# Changing a minibinder against the XisI protein

The target was the bacterial XisI protein: MDKVAKYKSIVRQITIETGKLGERPDDQVKSQIILDDERGHYLLYFNGWRGSKRTYGCYLHIDVNNDGKVWVHYDGTDLRIAEQLVELSIPKSDIVLGFISPIRREDTGFAIS

The starting minibinder was: GPSYTFDIEELKKGPVLEPFQAGGNPFLLRPKLTEDGVKIRLTISDENKRLPLVTVSEEQFQEFYKKLMEMEEKDASKEEVVKAYEELVKAN

A model of the two together, with the target as the first chain:
């Protein structure tokens, strides 16, 4: 299994596991798990209505690019998703914190790009 | 006004991610049942800003959850939501 395929498998697993934590029994607002293995896009959305209030939006977005970099574009949780990726053997040098501005990435210990 | 309650039985299965939105800001509440009460953290999702952890009683949790849902319904500001959470943290 090449590096990109390995990273996709890891990110896919994390995305599914995290998406399950957003599931509720009353099902008014769904946790939708969106997996595009071909293009390397892994997203979680909340989608629904609580009464008259629309609840819609991304709460996790990770890309696995063909250059072997894993981009955490959005992490709206407190689960420290990038650290979990490291624990699952993706080196920090292959992870980019996309939600941090490029100039500030130099101080994170993760990849800049 | 409407009555909002959280299903505490869900927390016996593990922690959950509960979304809400107020003033154009997405938030996540992460409650977890512990021996000492309900441990919670509020996160401002689009800022990746995790507010302090706090442990509260089930009664306090239900009152705070109701307050959050009322603030969502009336589209309260981010500042109002954060202040309410900080007051809960200070009280515990």

All structures and binding outcomes here were computed predictions, not measurements.

## Leu17Ile

The Leu17Ile design's predicted affinity was far lower than that of the starting design. Binder Leu17, in the first strand, made a backbone hydrogen bond with target Leu21 and lay against target Leu21 and Leu79. Isoleucine kept the Leu21 contacts but exchanged Leu79 for Phe46 and Thr77, while binder Ser45 lost its hold on target Gly76. Branching near the backbone may have shifted the fit.

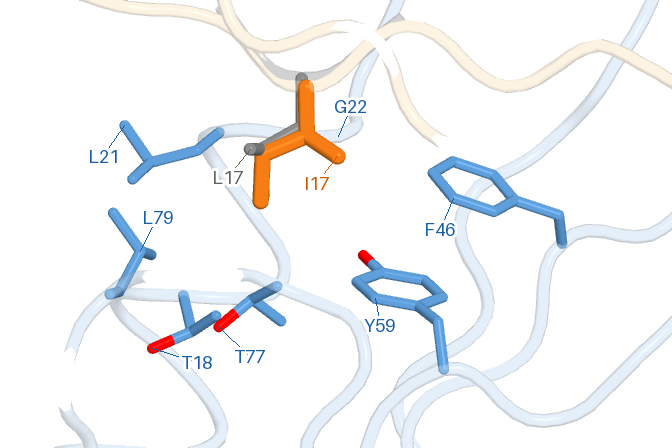
Leu17Ile near target Leu21, Phe46, Thr77 and Leu79, with the old side chain gray, the new one orange and target residues blue. Only one of the repeated predictions is pictured each time, with dashes for its possible hydrogen bonds; some don't hold up in repeat predictions, and the text doesn't count them.

## Glu10Leu and Glu18Tyr

The Glu10Leu, Glu18Tyr design was predicted to bind about as strongly as the start, which was retained. In the binder's first helix, Leu10 still touched target Pro25. In its first strand, Tyr18 replaced salt bridges to target Arg24 and Arg50 with packing against both, which may have compensated for the lost charge.

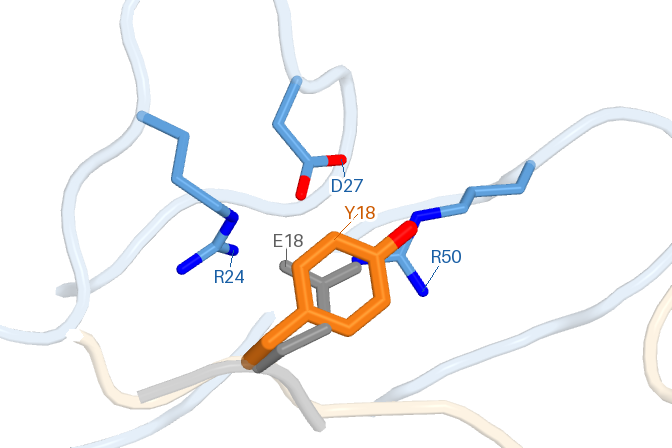
Glu18Tyr with target Arg24, Asp27 and Arg50.

## Arg50Trp

With Arg50Trp, the binder was expected to bind much worse. Binder Arg50, in the fourth strand, rested against target Asp78, close to the like charge of target Arg80. Tryptophan instead touched target Asp75 and hydrogen-bonded to its backbone, while binder Ser45 separated from target Gly76. Accommodating the ring perhaps cost more than removing the repulsion saved.

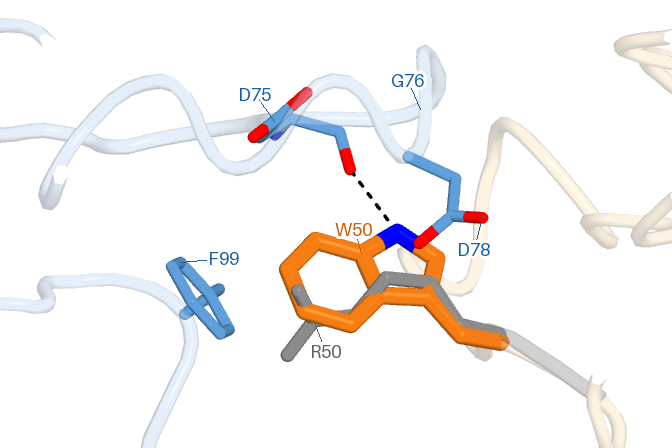
Arg50Trp with target Asp75, Gly76, Asp78 and Phe99, the old binder laid onto the new pose.

## Leu17Phe, Pro19Phe and Ser45Tyr

Predicted binding after Leu17Phe, Pro19Phe and Ser45Tyr was greatly reduced. Binder Leu17 had met target Leu21 and Leu79, first-strand Pro19 had met target Phe46 and Thr55, and loop residue Ser45 had hydrogen-bonded to the backbone of target Gly76. The aromatic rings may have crowded these sites, but no reliable bound structure emerged.

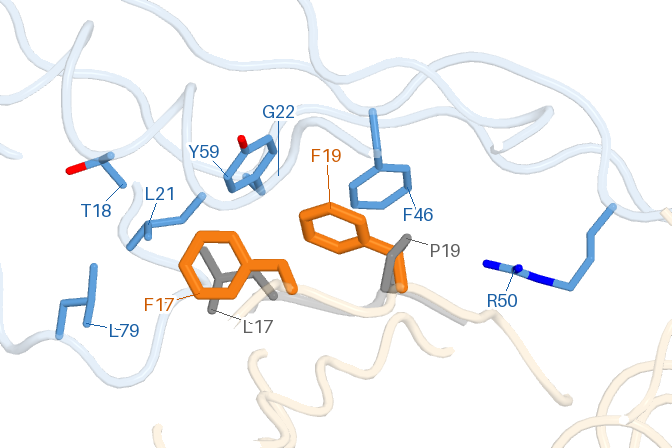
Leu17Phe and Pro19Phe with target Leu21, Phe46, Arg50 and Leu79.

## Glu10Lys, Leu17Met and Arg50Glu

For Glu10Lys, Leu17Met and Arg50Glu, computed binding was far lower. The changes reversed binder charges beside target Pro25 and Asp78 and put a more flexible side chain at the target Leu21 site. The binder's placement was uncertain, leaving the cause unresolved.

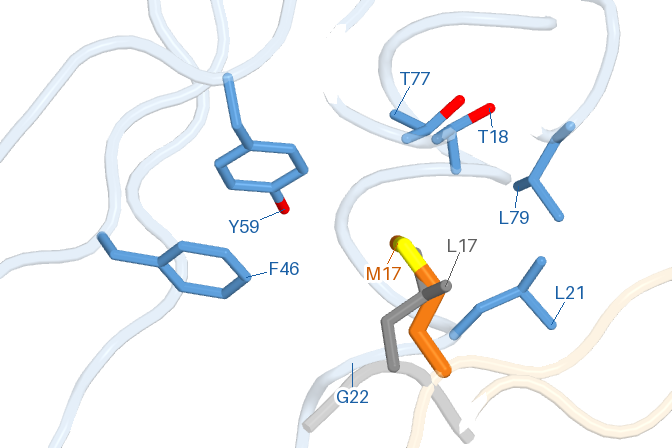
Leu17Met with target Leu21, Phe46 and Leu79.

## Val16Trp, Leu28Val and Ser45Asn

The modelled affinity conferred by Val16Trp, Leu28Val and Ser45Asn fell far behind that of the start. Binder Val16, in the first strand, had touched target Arg24; Leu28, in the second, target Phe46 and Thr77; and Ser45, target Gly76. Altered side-chain sizes could have spoiled any of these fits, but the new contacts could not be trusted.

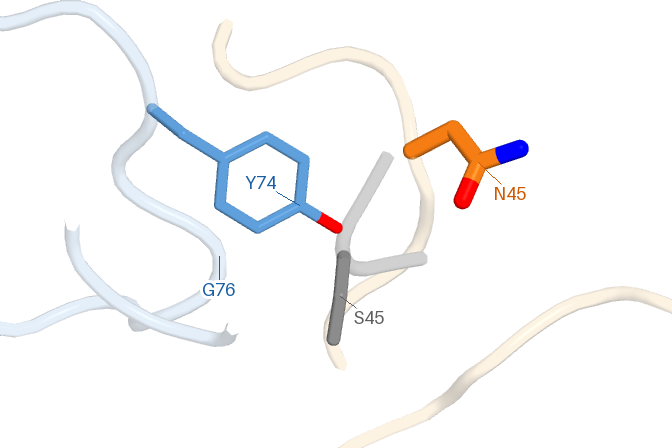
Ser45Asn with target Tyr74 and Gly76, the variant laid onto the earlier design's pose.

## Glu72Tyr

The Glu72Tyr design's predicted affinity was much lower than that of the start. Binder Glu72, in the second helix, formed a salt bridge with target Arg50. Tyrosine lay against target Arg50 and Lys53 and hydrogen-bonded to Thr55 and the Lys53 backbone. These additions apparently could not replace the charge pair.

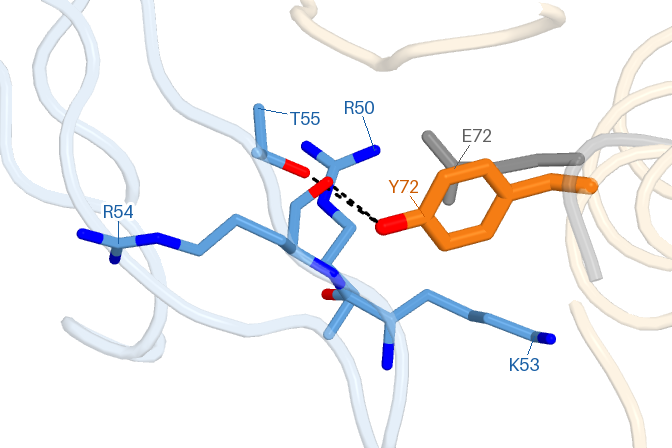
Glu72Tyr with target Arg50, Lys53, Arg54 and Thr55.

## Pro15Trp

The Pro15Trp design was predicted to bind less strongly. Both residues at this binder loop position only grazed target Leu21. Elsewhere, binder Arg50 gained a salt bridge to target Asp78, but binder Arg41 lost its packing there and Ser45 lost target Gly76. Proline's rigidity may have helped position the binder.

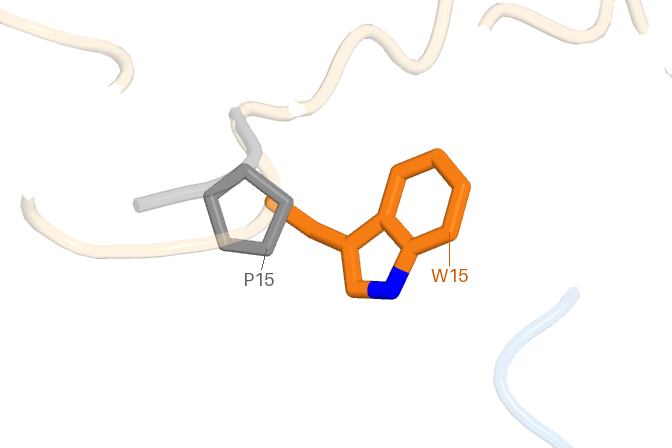
Pro15Trp, with no target residue close enough to draw.

## Ile40Leu

With Ile40Leu, the binder was expected to bind better, and this became the best design so far. Neither residue at this third-strand position made a lasting target contact, so direct contacts did not explain the gain. Altered packing within the binder was one possibility.

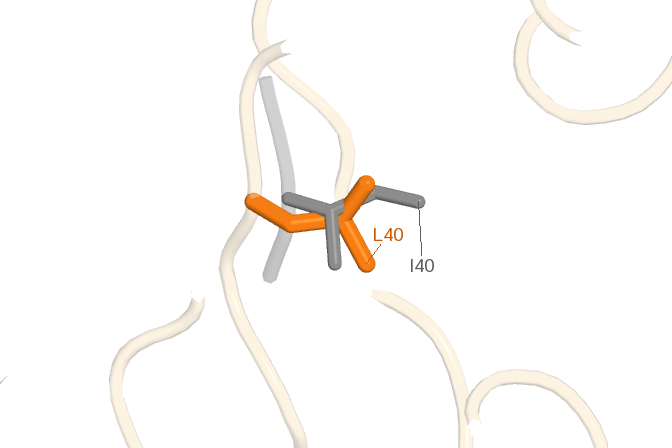
Ile40Leu, with no target residue near enough to show.

## Val16Ser and Leu28Phe

Predicted binding after Val16Ser and Leu28Phe was sharply reduced from that of the Ile40Leu design. There, binder Val16 only brushed the target, whereas Leu28 nestled against target Phe46, Tyr59 and Thr77. Phenylalanine may have been too large, although the changes were not separated and the complex could not be modelled reliably.

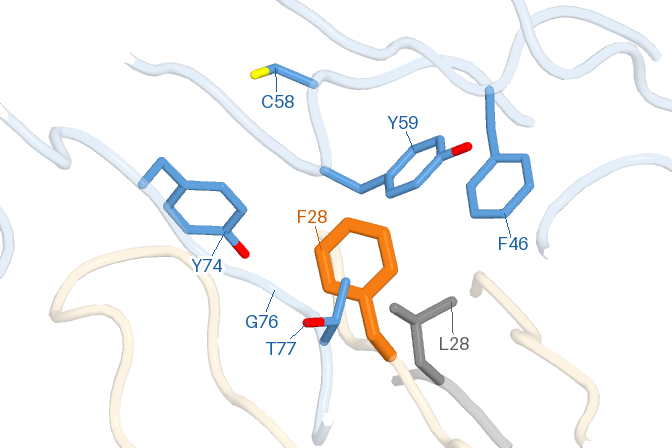
Leu28Phe with target Phe46, Tyr59 and Thr77.

## Val16Asp, Pro19Phe and Tyr65Gln

For Val16Asp, Pro19Phe and Tyr65Gln, computed binding was far lower, with no dependable binding arrangement. Binder Val16 and second-helix Tyr65 had had little or no target contact, while Pro19 had fitted against target Phe46 and Thr55. Both designs containing Pro19Phe fared badly, implicating it without isolating it.

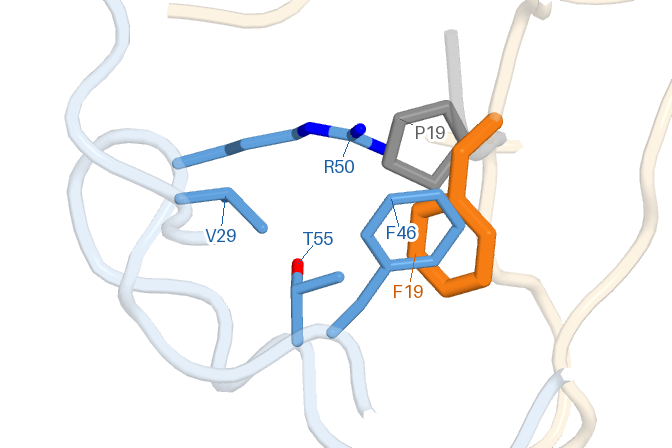
Pro19Phe with target Val29, Phe46, Arg50 and Thr55.

## Glu10Arg, Val16Ala and Asn48Glu

The modelled affinity conferred by Glu10Arg, Val16Ala and Asn48Glu trailed that of the best design so far. Binder Arg10 hydrogen-bonded to the backbone of target Glu23 but brought positive charge near target Arg24. Binder Ala16 remained peripheral. In the fourth strand, Glu48 lost asparagine's hydrogen bond to the target Asp75 backbone and its packing against target Phe99. Both repulsion and lost contacts could have contributed.

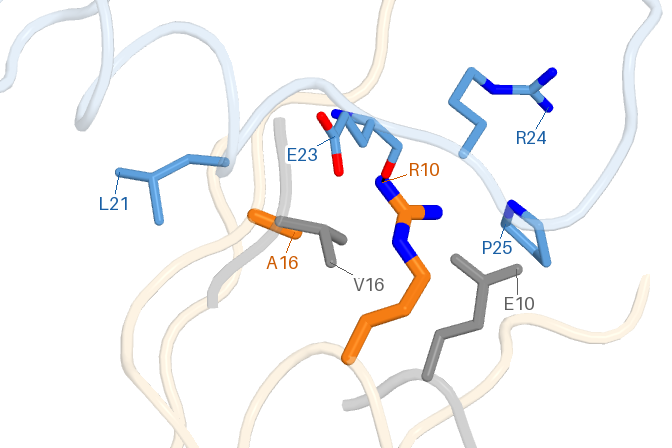
Glu10Arg and Val16Ala with target Leu21, Glu23, Arg24 and Pro25.

## Arg30Val, Arg41Tyr and Asp46Leu

With Arg30Val, Arg41Tyr and Asp46Leu, predicted affinity was far lower. Binder Arg30 and Arg41, in the second and third strands, had both formed salt bridges with target Asp78, and the backbone of loop residue Asp46 had hydrogen-bonded to target Tyr74. Removing the positive charges was a plausible cause, though the new complex was too uncertain to interpret.

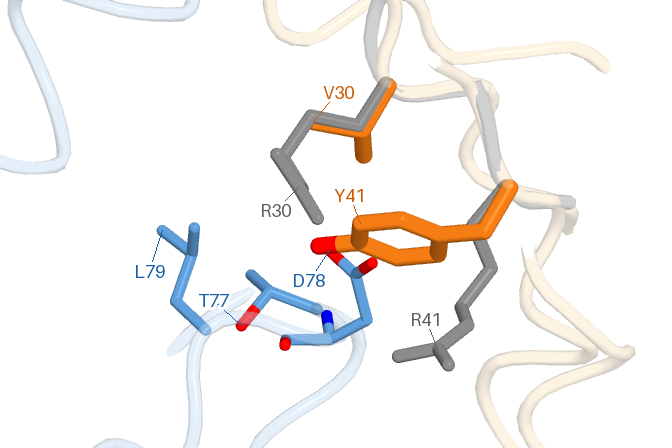
Arg41Tyr and Arg30Val with target Thr77, Asp78 and Leu79, the variant laid onto the earlier design's pose.

## Pro26Gln, Pro31Ile and Lys90Ala

The Pro26Gln, Pro31Ile, Lys90Ala design was predicted to bind more strongly, and all three changes joined Ile40Leu. In the binder's second strand, Pro26 had skimmed target Tyr74; glutamine also reached lightly along target Tyr56 to Tyr59. Position 31, in the same strand, and position 90, in the third helix, had no steady target contact. Binder Gln21 gained packing against target Thr55, and Ser45 a hydrogen bond to target Tyr74. Removing the prolines may have relaxed the strand, but no single change could be credited.

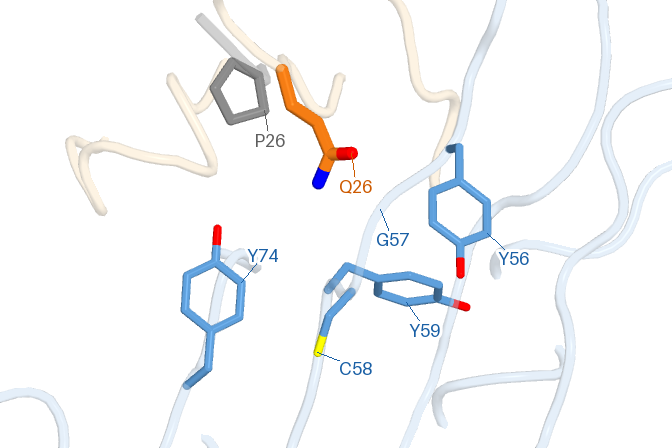
Pro26Gln with target Tyr56, Gly57, Cys58, Tyr59 and Tyr74.

## Phe20Ile and Lys49Arg

With Phe20Ile and Lys49Arg, the binder was expected to bind better, and both changes were carried forward. Before and after, first-strand position 20 only grazed target Arg50, and fourth-strand position 49 lacked a stable target contact. The benefit seemed indirect: binder Gln21 gained a hydrogen bond to target Lys53 and Asn48 regained one to target Asp75, although Ser45 lost its bond to target Tyr74.

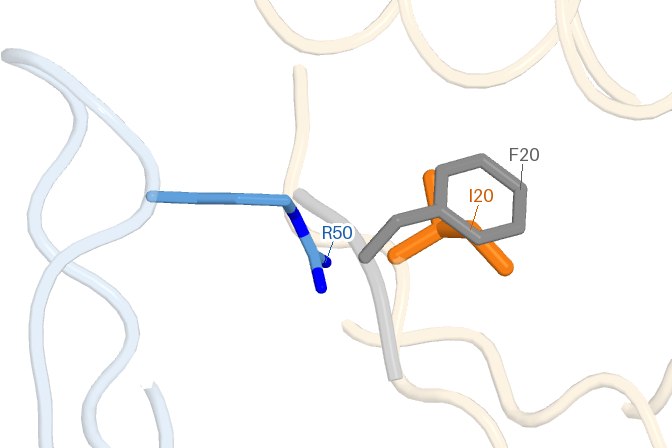
Phe20Ile with target Arg50.

## Ile20Val, Gln21Phe and Arg50Gln

Predicted binding after Ile20Val, Gln21Phe and Arg50Gln was about unchanged, and the changes were not kept. Binder Val20 stayed peripheral. Neighboring Phe21 exchanged a hydrogen bond to the target Tyr56 backbone for packing against target Tyr56 and Gly57. Binder Gln50 still touched target Asp78 without bringing like charge near target Arg80, but binder Pro19 lost target Thr55. Gains and losses may have cancelled.

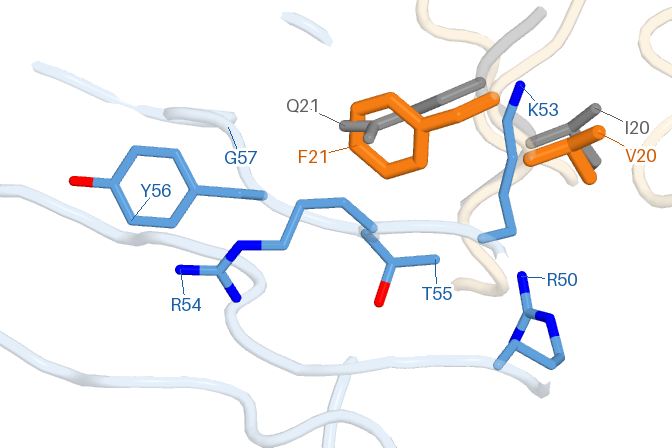
Gln21Phe and Ile20Val with target Arg50, Lys53, Thr55, Tyr56 and Gly57.

## Glu18Gly

For Glu18Gly, computed binding was lower than for the best design so far. Glycine removed the salt bridges to target Arg24 and Arg50, although binder Tyr65 gained a hydrogen bond to Arg24. Unlike the earlier tyrosine, glycine offered no packing in exchange, and it may also have loosened the strand.

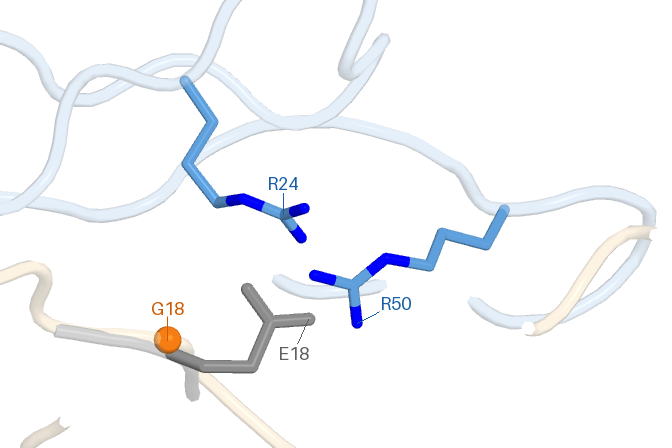
Glu18Gly with target Arg24 and Arg50.

## Glu10Leu

The modelled affinity conferred by Glu10Leu trailed that of the best design so far. Leucine kept contact with target Pro25 but lost glutamate's packing and salt bridge with target Arg24, and binder Phe6 also lost Arg24. The starting design had lacked that bridge, perhaps explaining why this change had been tolerated there alongside Glu18Tyr.

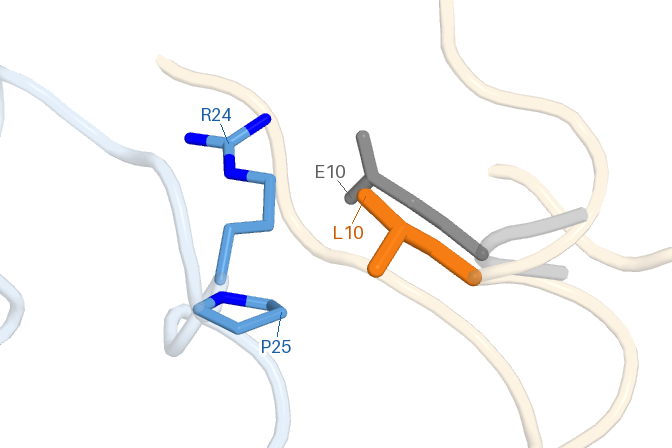
Glu10Leu with target Arg24 and Pro25.

## The resulting design

The best design overall carried Phe20Ile, Pro26Gln, Pro31Ile, Ile40Leu, Lys49Arg and Lys90Ala, and was predicted to bind far better than the start.

Its sequence was: GPSYTFDIEELKKGPVLEPIQAGGNQFLLRIKLTEDGVKLRLTISDENRRLPLVTVSEEQFQEFYKKLMEMEEKDASKEEVVKAYEELVAAN

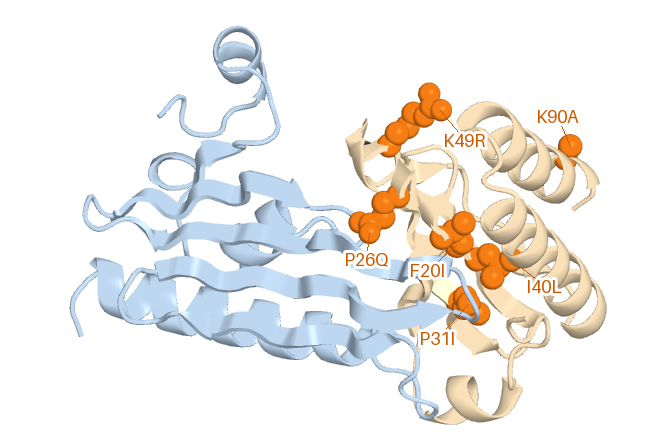
The whole final complex, with the target pale blue, the binder pale orange and side chains that differ from the start as orange spheres.

The predictions favored complementary charges: binder Glu10 and Glu18 facing target Arg24, Glu18 and Glu72 facing target Arg50, and probably Arg30 and Arg41 beside target Asp78. For the hydrophobic surface around target Leu21, Phe46 and Tyr59, they favored binder Leu17 and, on evidence from combined changes, Pro19 and Leu28. Small polar residues at binder positions 45 and 48 appeared suited to the target backbone at Gly76 and Asp75.

The predictions disfavored isoleucine at binder position 17, tryptophan at 15 or 50, and removing any one of the bridging glutamates on its own. Designs with phenylalanine at 19 or 28 also fared poorly. Every predicted gain came from keeping the main contact residues and changing positions that had little or no direct contact with the target.